A nanobody against an ArpU family transcriptional regulator

The surface covered by this nanobody is a largely helical face of an ArpU family transcriptional regulator from Bacillales. It mixes nonpolar side chains, including valine, leucine and phenylalanine, with glutamines and charged residues. All structures here are predicted, and every change in binding is a computational model's assessment of them, not a measurement.

Target sequence: MMALELDKGEQLELFPSASKEDIQEAKKRLNQYHKCQAVIAEFERRGLETLSIQQSAVYDQLKNRALDLSSAINLIIDVEVKEIIKYRYVEGNKHAVTVDHFAEMMDDRTVERKLQKGIESVAESLKIMTVK

Starting nanobody: QVQLAESGGGLVQPGGSLRLSCSASGGIFEIFAMGWYRQAPGKQRELVASIDFVIGDLTNYADSVKGRFTISRDNVEKRVYLEMNNLKPEDTAVYYCNALDVRSEYWGQGTQVTVSS

In silico complex, binder last:
């Protein structure tokens, strides 16, 4: 008797909503995220009441942009994909360091594939958030 | 410290266009944002447009210039541009370049924009 193999454990997508351009934009924002958070953290460390009107305006814009991106990361369904994305872009580790870090658990190609899948998930989520 | 060099002001008829440029030089700390403010005689200095240097596309515009003015930046040269279209007499003012770092804000010496009917 042949055992039925569950193919992926992943949800089938009715339609991918992110274009190639959406994915490139998501990757750009992911690459900027760690620096963006560092600036936000420094303003918060100083105390928001100490900021000039102009610094406050920059803080608000950076904060709003970072919140959307962090939400998109949190919406990643696959736990391993999410952890790889967080290590790469939230903790600010370079690509090669990220691949090496996870290579103890999976091969390099699998890490690369999960990184790409995570970027695609973020791109889709950002697109949905900006439809308003 | 940080020095700002402005250019591009002048006299123009209503409905006309001008392009302002400003570059930042000197200073120890990274510039996080640059922008333009203006001051007409007898009025307070007001924001016209600003753009960030962290992400590079976070902009802020005064309501009175939205759709007519566009701010842009050059990351490498720490330079900001203001394209001003469909100019109105109400846009007449001295325009000041502004830059922000972690410690301070910096101002240019101003460039006159005059929209005469």
């Amino acid at each position: 008797m042949m055992a039925l193999e569950l193919d992926k454990g992943e949800q089938l997508e009715l339609f991918p909503s992110a274009s190639k351009e959406d994915i490139q934009e998501a990757k750009k924002r992911l690459n900027q995220y760690h620096k963006c958070q560092a600036v936000i953290a420094e303003f918060e460390r100083r105390g928001l009441e100490t900021l000039s009107i102009q610094q406050s305006a920059v803080y608000d814009q950076l904060k709003n942009r970072a919140l959307d991106l962090s939400s998109a990361i949190n919406l990643i369904i696959d736990v391993e994909v999410k952890e790889i994305i967080k290590y790469r872009y939230v903790e600010g580790n370079k690509h090669a360091v990220t691949v090496d870090h996870f290579a103890e658990m999976m091969d390099d190609r699998t890490v690369e594939r999960k990184l790409q899948k995570g970027i695609e998930s973020v791109a889709e989520s950002l697109k949905i958030m900006t439809v308003k | 410290q940080v020095q700002l060099a402005e250019s591009g002001g002048g006299l123009v008829q209503p409905g006309g266009s001008l392009r302002l440029s400003c570059s930042a030089s000197g200073g120890i700390f990274e510039i996080f944002a640059m922008g333009w403010y203006r001051q007409a005689p007898g009025k307070q200095r007001e924001l016209v447009a600003s753009i960030d240097f962290v992400i590079g596309d976070l902009t802020n515009y005064a309501d009175s210039v939205k759709g007519r003015f566009t701010i842009s930046r050059d990351n490498v040269e720490k330079r900001v541009y203001l394209e001003m279209n469909n100019l109105k007499p109400e846009d007449t003012a001295v325009y000041y370049c502004n830059a922000l770092d972690v410690r301070s804000e910096y101002w240019g010496q101003g460039t006159q924009v005059t929209v005469s009917s």

Residues are numbered sequentially along each chain, not by an antibody scheme. Each step makes one mutation in the nanobody and compares it with the reference, the best design so far.

1. Aspartate 101 to leucine, in CDR3, ranks lower than the starting design. The aspartate has a backbone hydrogen bond with target Gln55, whereas the mutant cannot be placed reliably on the target. A leucine could in principle keep such a bond, so the contacts leave the loss unexplained.

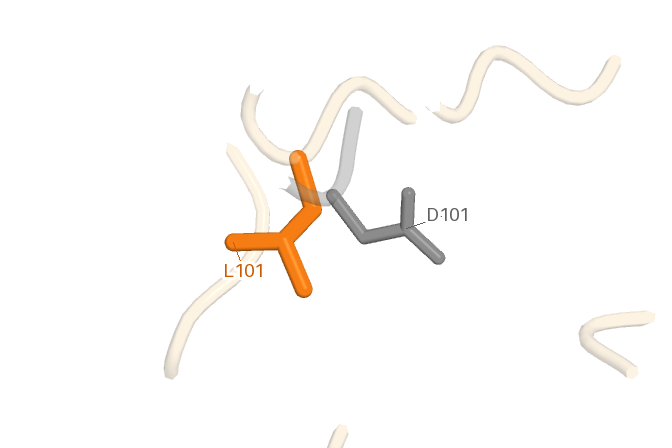
Aspartate 101 to leucine is laid onto the earlier pose, with the old side chain gray and the new one orange; target residues, blue in close-ups, are too distant to be drawn here. Only one of the repeated predictions is pictured each time, with dashes for its possible hydrogen bonds; the description keeps to bonds found in a majority of the models.

2. Aspartate 57 to tyrosine, in CDR2, reduces predicted binding. The aspartate forms a salt bridge with target Arg65, although it also lies near the like charge of Glu25. The mutant's position is uncertain, but giving up the salt bridge may cost more than relieving the repulsion gains.

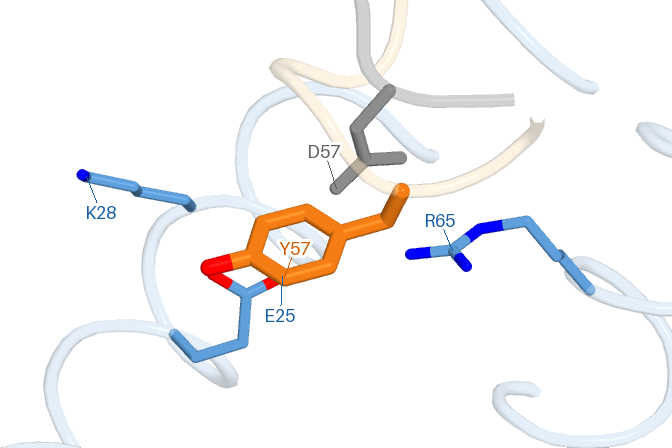
Aspartate 57 to tyrosine is shown with target Glu25, Lys28 and Arg65.

3. With leucine 100 to tyrosine, in CDR3, the modelled interface deteriorates. The leucine rests against target Gln54 and Gln55, and no dependable complex emerges for its replacement. A long, rigid aromatic side chain may fit poorly there.

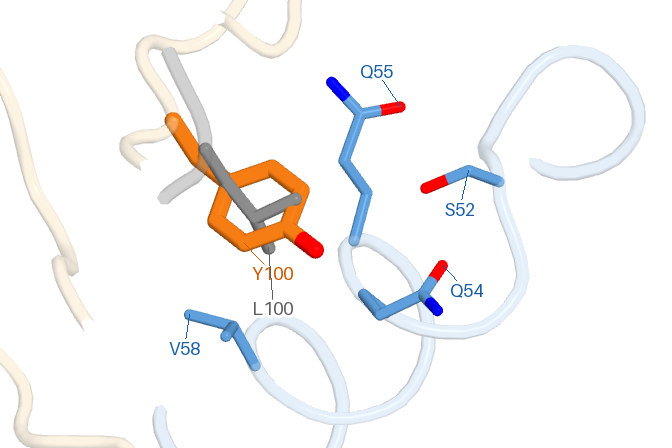
Leucine 100 to tyrosine appears beside target Ser52, Gln54, Gln55 and Val58.

4. Glutamate 105 to isoleucine, in CDR3, ranks lower. The glutamate only grazes target Ser52 and Gln54, and the mutant has no well-defined binding geometry. This polar edge plausibly suits a carboxylate better than a hydrocarbon.

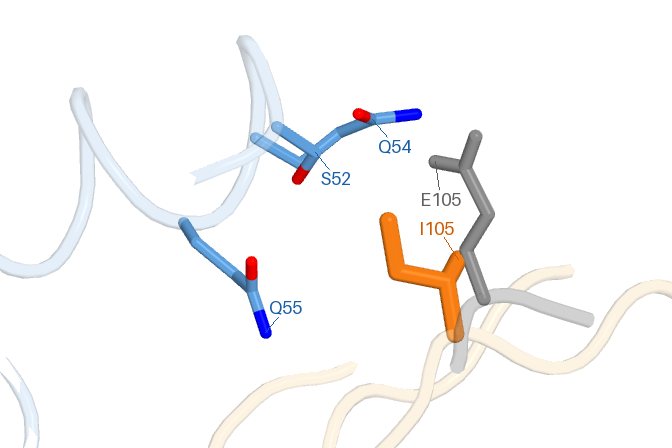
Glutamate 105 to isoleucine is drawn with target Ser52, Gln54 and Gln55.

5. Leucine 100 to threonine reduces predicted binding. The model cannot settle on a placement for this mutant. Shorter and more polar, threonine probably offers less of the surface that leucine lays against target Gln54 and Gln55.

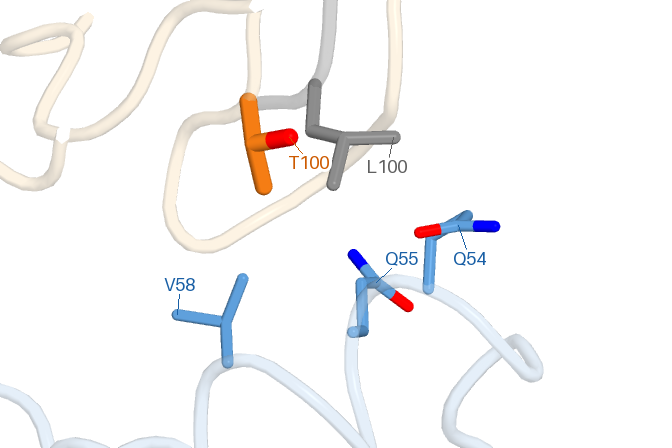
Leucine 100 to threonine is shown with target Gln54, Gln55 and Val58.

6. Isoleucine 55 to valine, in CDR2, ranks lower. The isoleucine lies against target Leu62 and Arg65 and has a backbone hydrogen bond with Gln32. The valine's contacts cannot be assigned with confidence, but it is just one carbon smaller, which suggests that isoleucine's full reach matters.

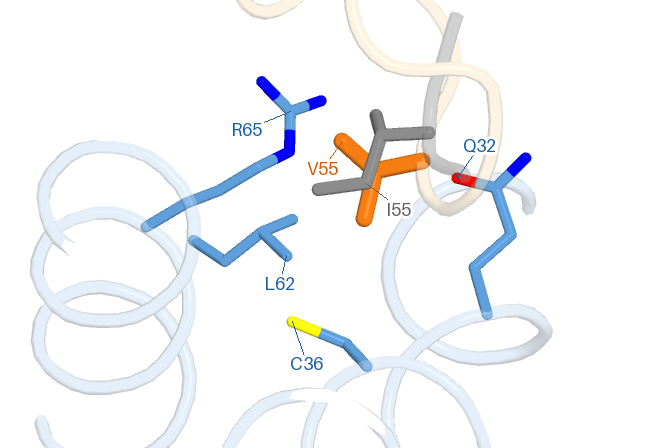
Isoleucine 55 to valine appears among target Gln32, Cys36, Leu62 and Arg65.

7. On changing alanine 33 to isoleucine, in CDR1, the modelled interface deteriorates. The alanine makes only glancing contact with target Val58, and the mutant finds no convincing arrangement, perhaps for lack of room. The starting design remains the reference.

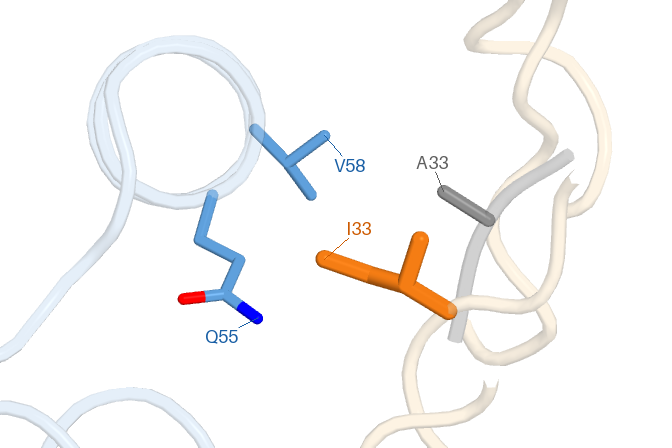
Alanine 33 to isoleucine is drawn with target Gln55 and Val58.

8. Aspartate 52 to leucine, in CDR2, improves predicted binding and becomes the reference. The aspartate scarcely reaches target Leu62, whereas the leucine nestles against it. Matching a nonpolar neighbour, instead of partly burying a charge beside it, is the likely benefit. Elsewhere, binder Glu30 gains packing with target Lys35, binder Phe53 a backbone hydrogen bond with Gln32, and binder Ile55 contact with Arg29. Binder Asp57 loses both its salt bridge with target Arg65 and its proximity to Glu25, while binder Leu58 parts from Leu62.

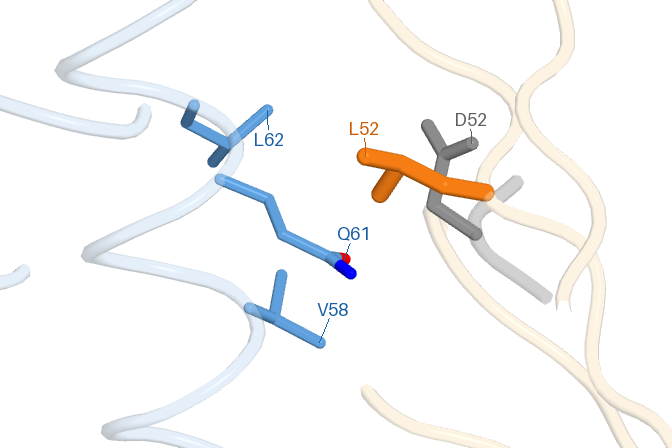
Aspartate 52 to leucine is shown with target Val58, Gln61 and Leu62.

9. Glutamate 105 to aspartate ranks higher and is carried forward with Leu52. Both acids skim target Ser52 and Gln54, and the aspartate also brushes Gln55. Such faint contacts do not explain the gain, although aspartate retains the charge that isoleucine removes in step 4.

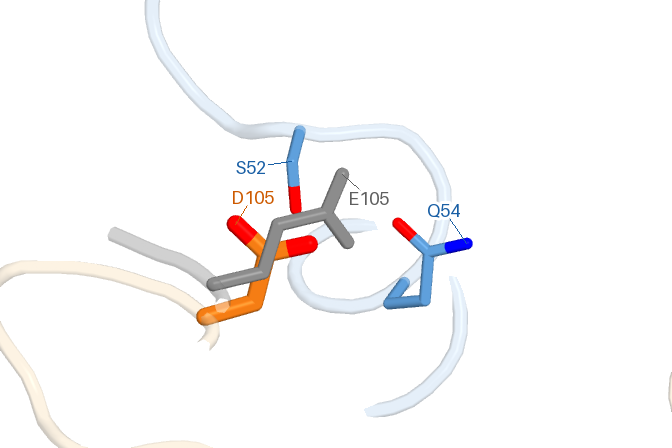
Glutamate 105 to aspartate appears beside target Ser52 and Gln54.

10. Valine 102 to serine, in CDR3, sharply reduces predicted binding. In the reference, the valine sits against target Val39 and Glu42, while the serine mutant cannot be positioned reliably. A small hydroxyl side chain probably fails to replace valine's nonpolar contact with that helix.

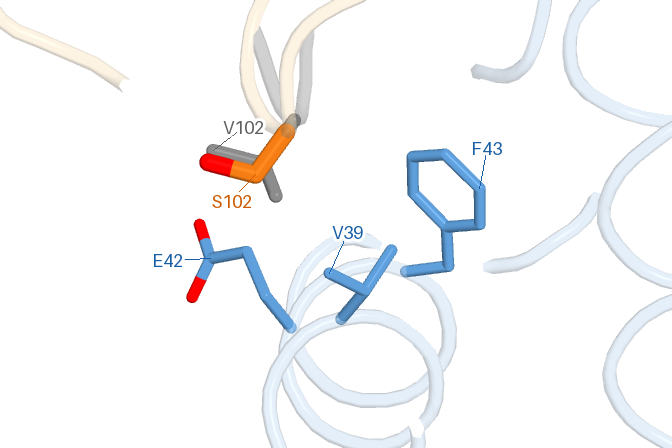
Valine 102 to serine is drawn with target Val39, Glu42 and Phe43.

11. Aspartate 57 to arginine ranks far lower. The aspartate now forms a salt bridge with target Lys28, and arginine puts a positive charge beside that same lysine. Binder Leu52 also shifts from target Leu62 to Val58, and binder Val54 from Cys36 to Lys35. Binder Ile55 loses target Leu69, while binder Val102 gains a backbone hydrogen bond with Gln55. Turning attraction into repulsion is the simplest explanation, consistent with the cost of removing the charge in step 2.

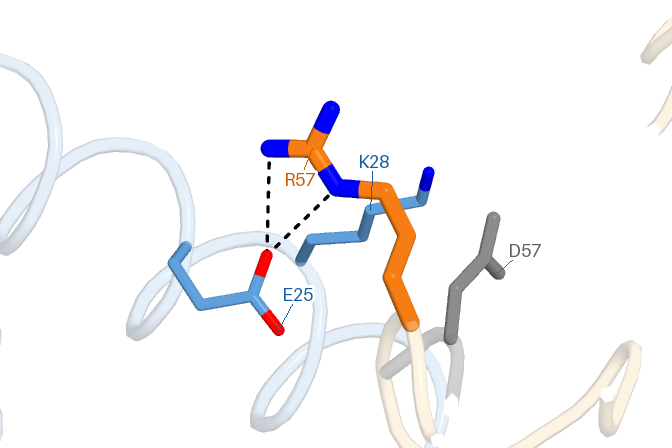
Aspartate 57 to arginine is shown with target Glu25 and Lys28.

12. With valine 54 to leucine, in CDR2, the modelled interface improves, and the mutation joins the reference. Valine contacts target Cys36 and Leu62. Leucine keeps both and extends to Lys35 and Val39, so its extra length appears to fill a largely nonpolar site between the helices more completely.

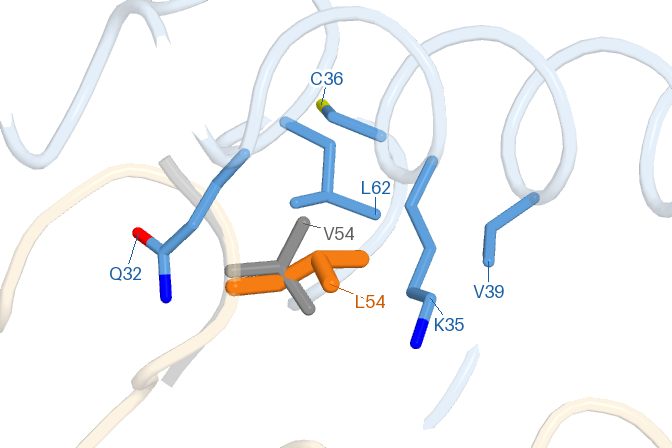
Valine 54 to leucine appears among target Gln32, Lys35, Cys36, Val39 and Leu62.

13. Isoleucine 31 to leucine, in CDR1, leaves predicted binding essentially unchanged and is not kept. Neither side chain touches the target consistently. A backbone hydrogen bond between binder Arg103 and target Arg46 disappears without evident cost.

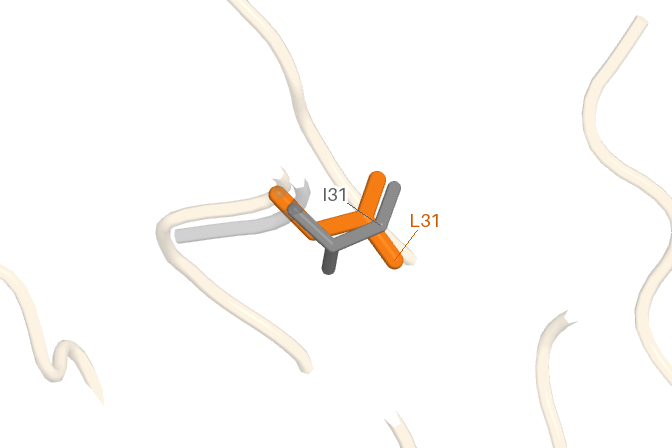
Isoleucine 31 to leucine is shown with no target residue near enough to draw.

14. Leucine 54 to tyrosine ranks lower. The tyrosine meets the same target residues, Lys35, Cys36, Val39 and Leu62, but neighbouring binder Ile55 loses contact with target Ala66 and Leu69. Binder Val102 gains target Val39, and framework Arg73 is no longer near the like charge of target Lys28, yet neither change compensates. The bulkier ring may be accommodated at the expense of Ile55.

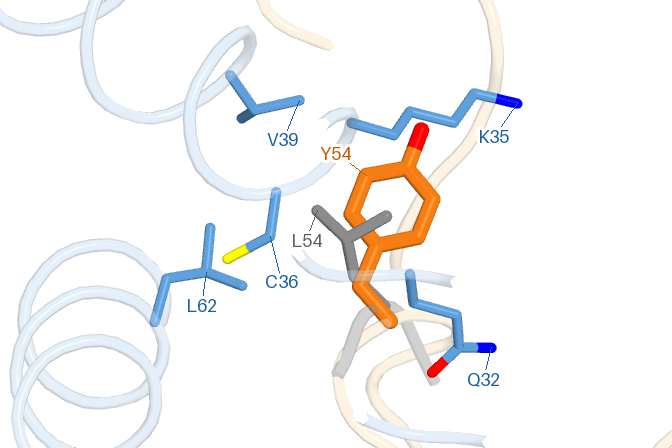
Leucine 54 to tyrosine is drawn with target Gln32, Lys35, Cys36, Val39 and Leu62.

15. On changing leucine 54 to alanine, the modelled interface deteriorates greatly. Alanine retains target Cys36 but no longer reaches Lys35, Val39 or Leu62. Binder Ile55 also loses target Leu69, and binder Val102 and Arg103 lose their backbone hydrogen bonds with Arg46. Underfilling this site seems to loosen the interface as far away as CDR3.

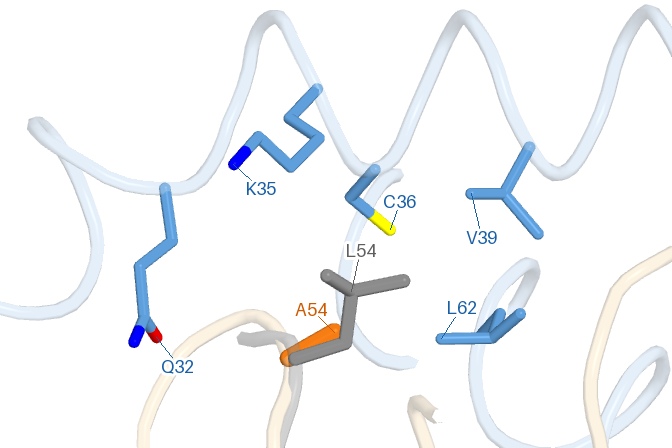
Leucine 54 to alanine is shown with target Gln32, Lys35, Cys36, Val39 and Leu62.

16. Leucine 100 to tryptophan ranks far lower. The leucine fits against target Gln54, Gln55 and Val58, whereas the mutant yields no trustworthy complex. Together with tyrosine and threonine, this result suggests a site suited to a medium-sized aliphatic side chain.

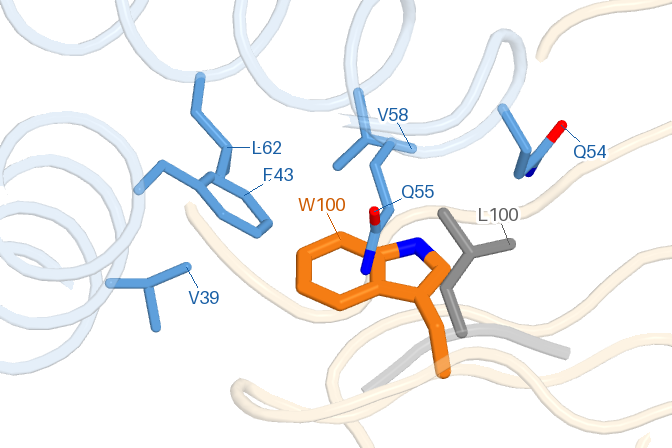
Leucine 100 to tryptophan appears with target Val39, Phe43, Gln54, Gln55, Val58 and Leu62.

The best design is the reference from step 12, combining aspartate 52 to leucine, valine 54 to leucine and glutamate 105 to aspartate. It ranks far higher than the starting nanobody, and its interface is predicted with moderate confidence.

Final nanobody: QVQLAESGGGLVQPGGSLRLSCSASGGIFEIFAMGWYRQAPGKQRELVASILFLIGDLTNYADSVKGRFTISRDNVEKRVYLEMNNLKPEDTAVYYCNALDVRSDYWGQGTQVTVSS

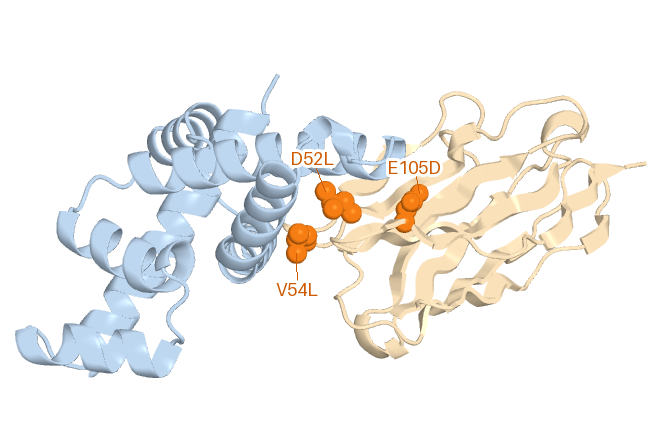
The final complex is shown with the target pale blue, the binder pale orange and the side chains that differ from the start as orange spheres.

Against this target, the predictions favor closely fitted aliphatic side chains in CDR2. Binder Leu52 meets target Leu62, binder Leu54 lies among Lys35, Cys36, Val39 and Leu62, and binder Ile55 reaches Arg29, Cys36, Arg65, Ala66 and Leu69. Backbone hydrogen bonds tie this loop to target Gln32 and Arg65. In CDR3, the predictions favor leucine at 100, against target Gln54, Gln55 and Val58, and valine at 102, against Glu42 and Phe43 with a backbone hydrogen bond to Arg46. Binder Phe32 and Leu58 add packing, and binder Glu30 pairs with target Lys35, although no step tests these three.

Acidic side chains are favored at binder position 57, opposite target Lys28, and at 105, where aspartate ranks highest of those tried. The changes to avoid, as modelled, are removing either charge, introducing aromatic rings at 54 or 100, enlarging Ala33 to isoleucine, and shrinking the side chains at 54, 55, 100 or 102.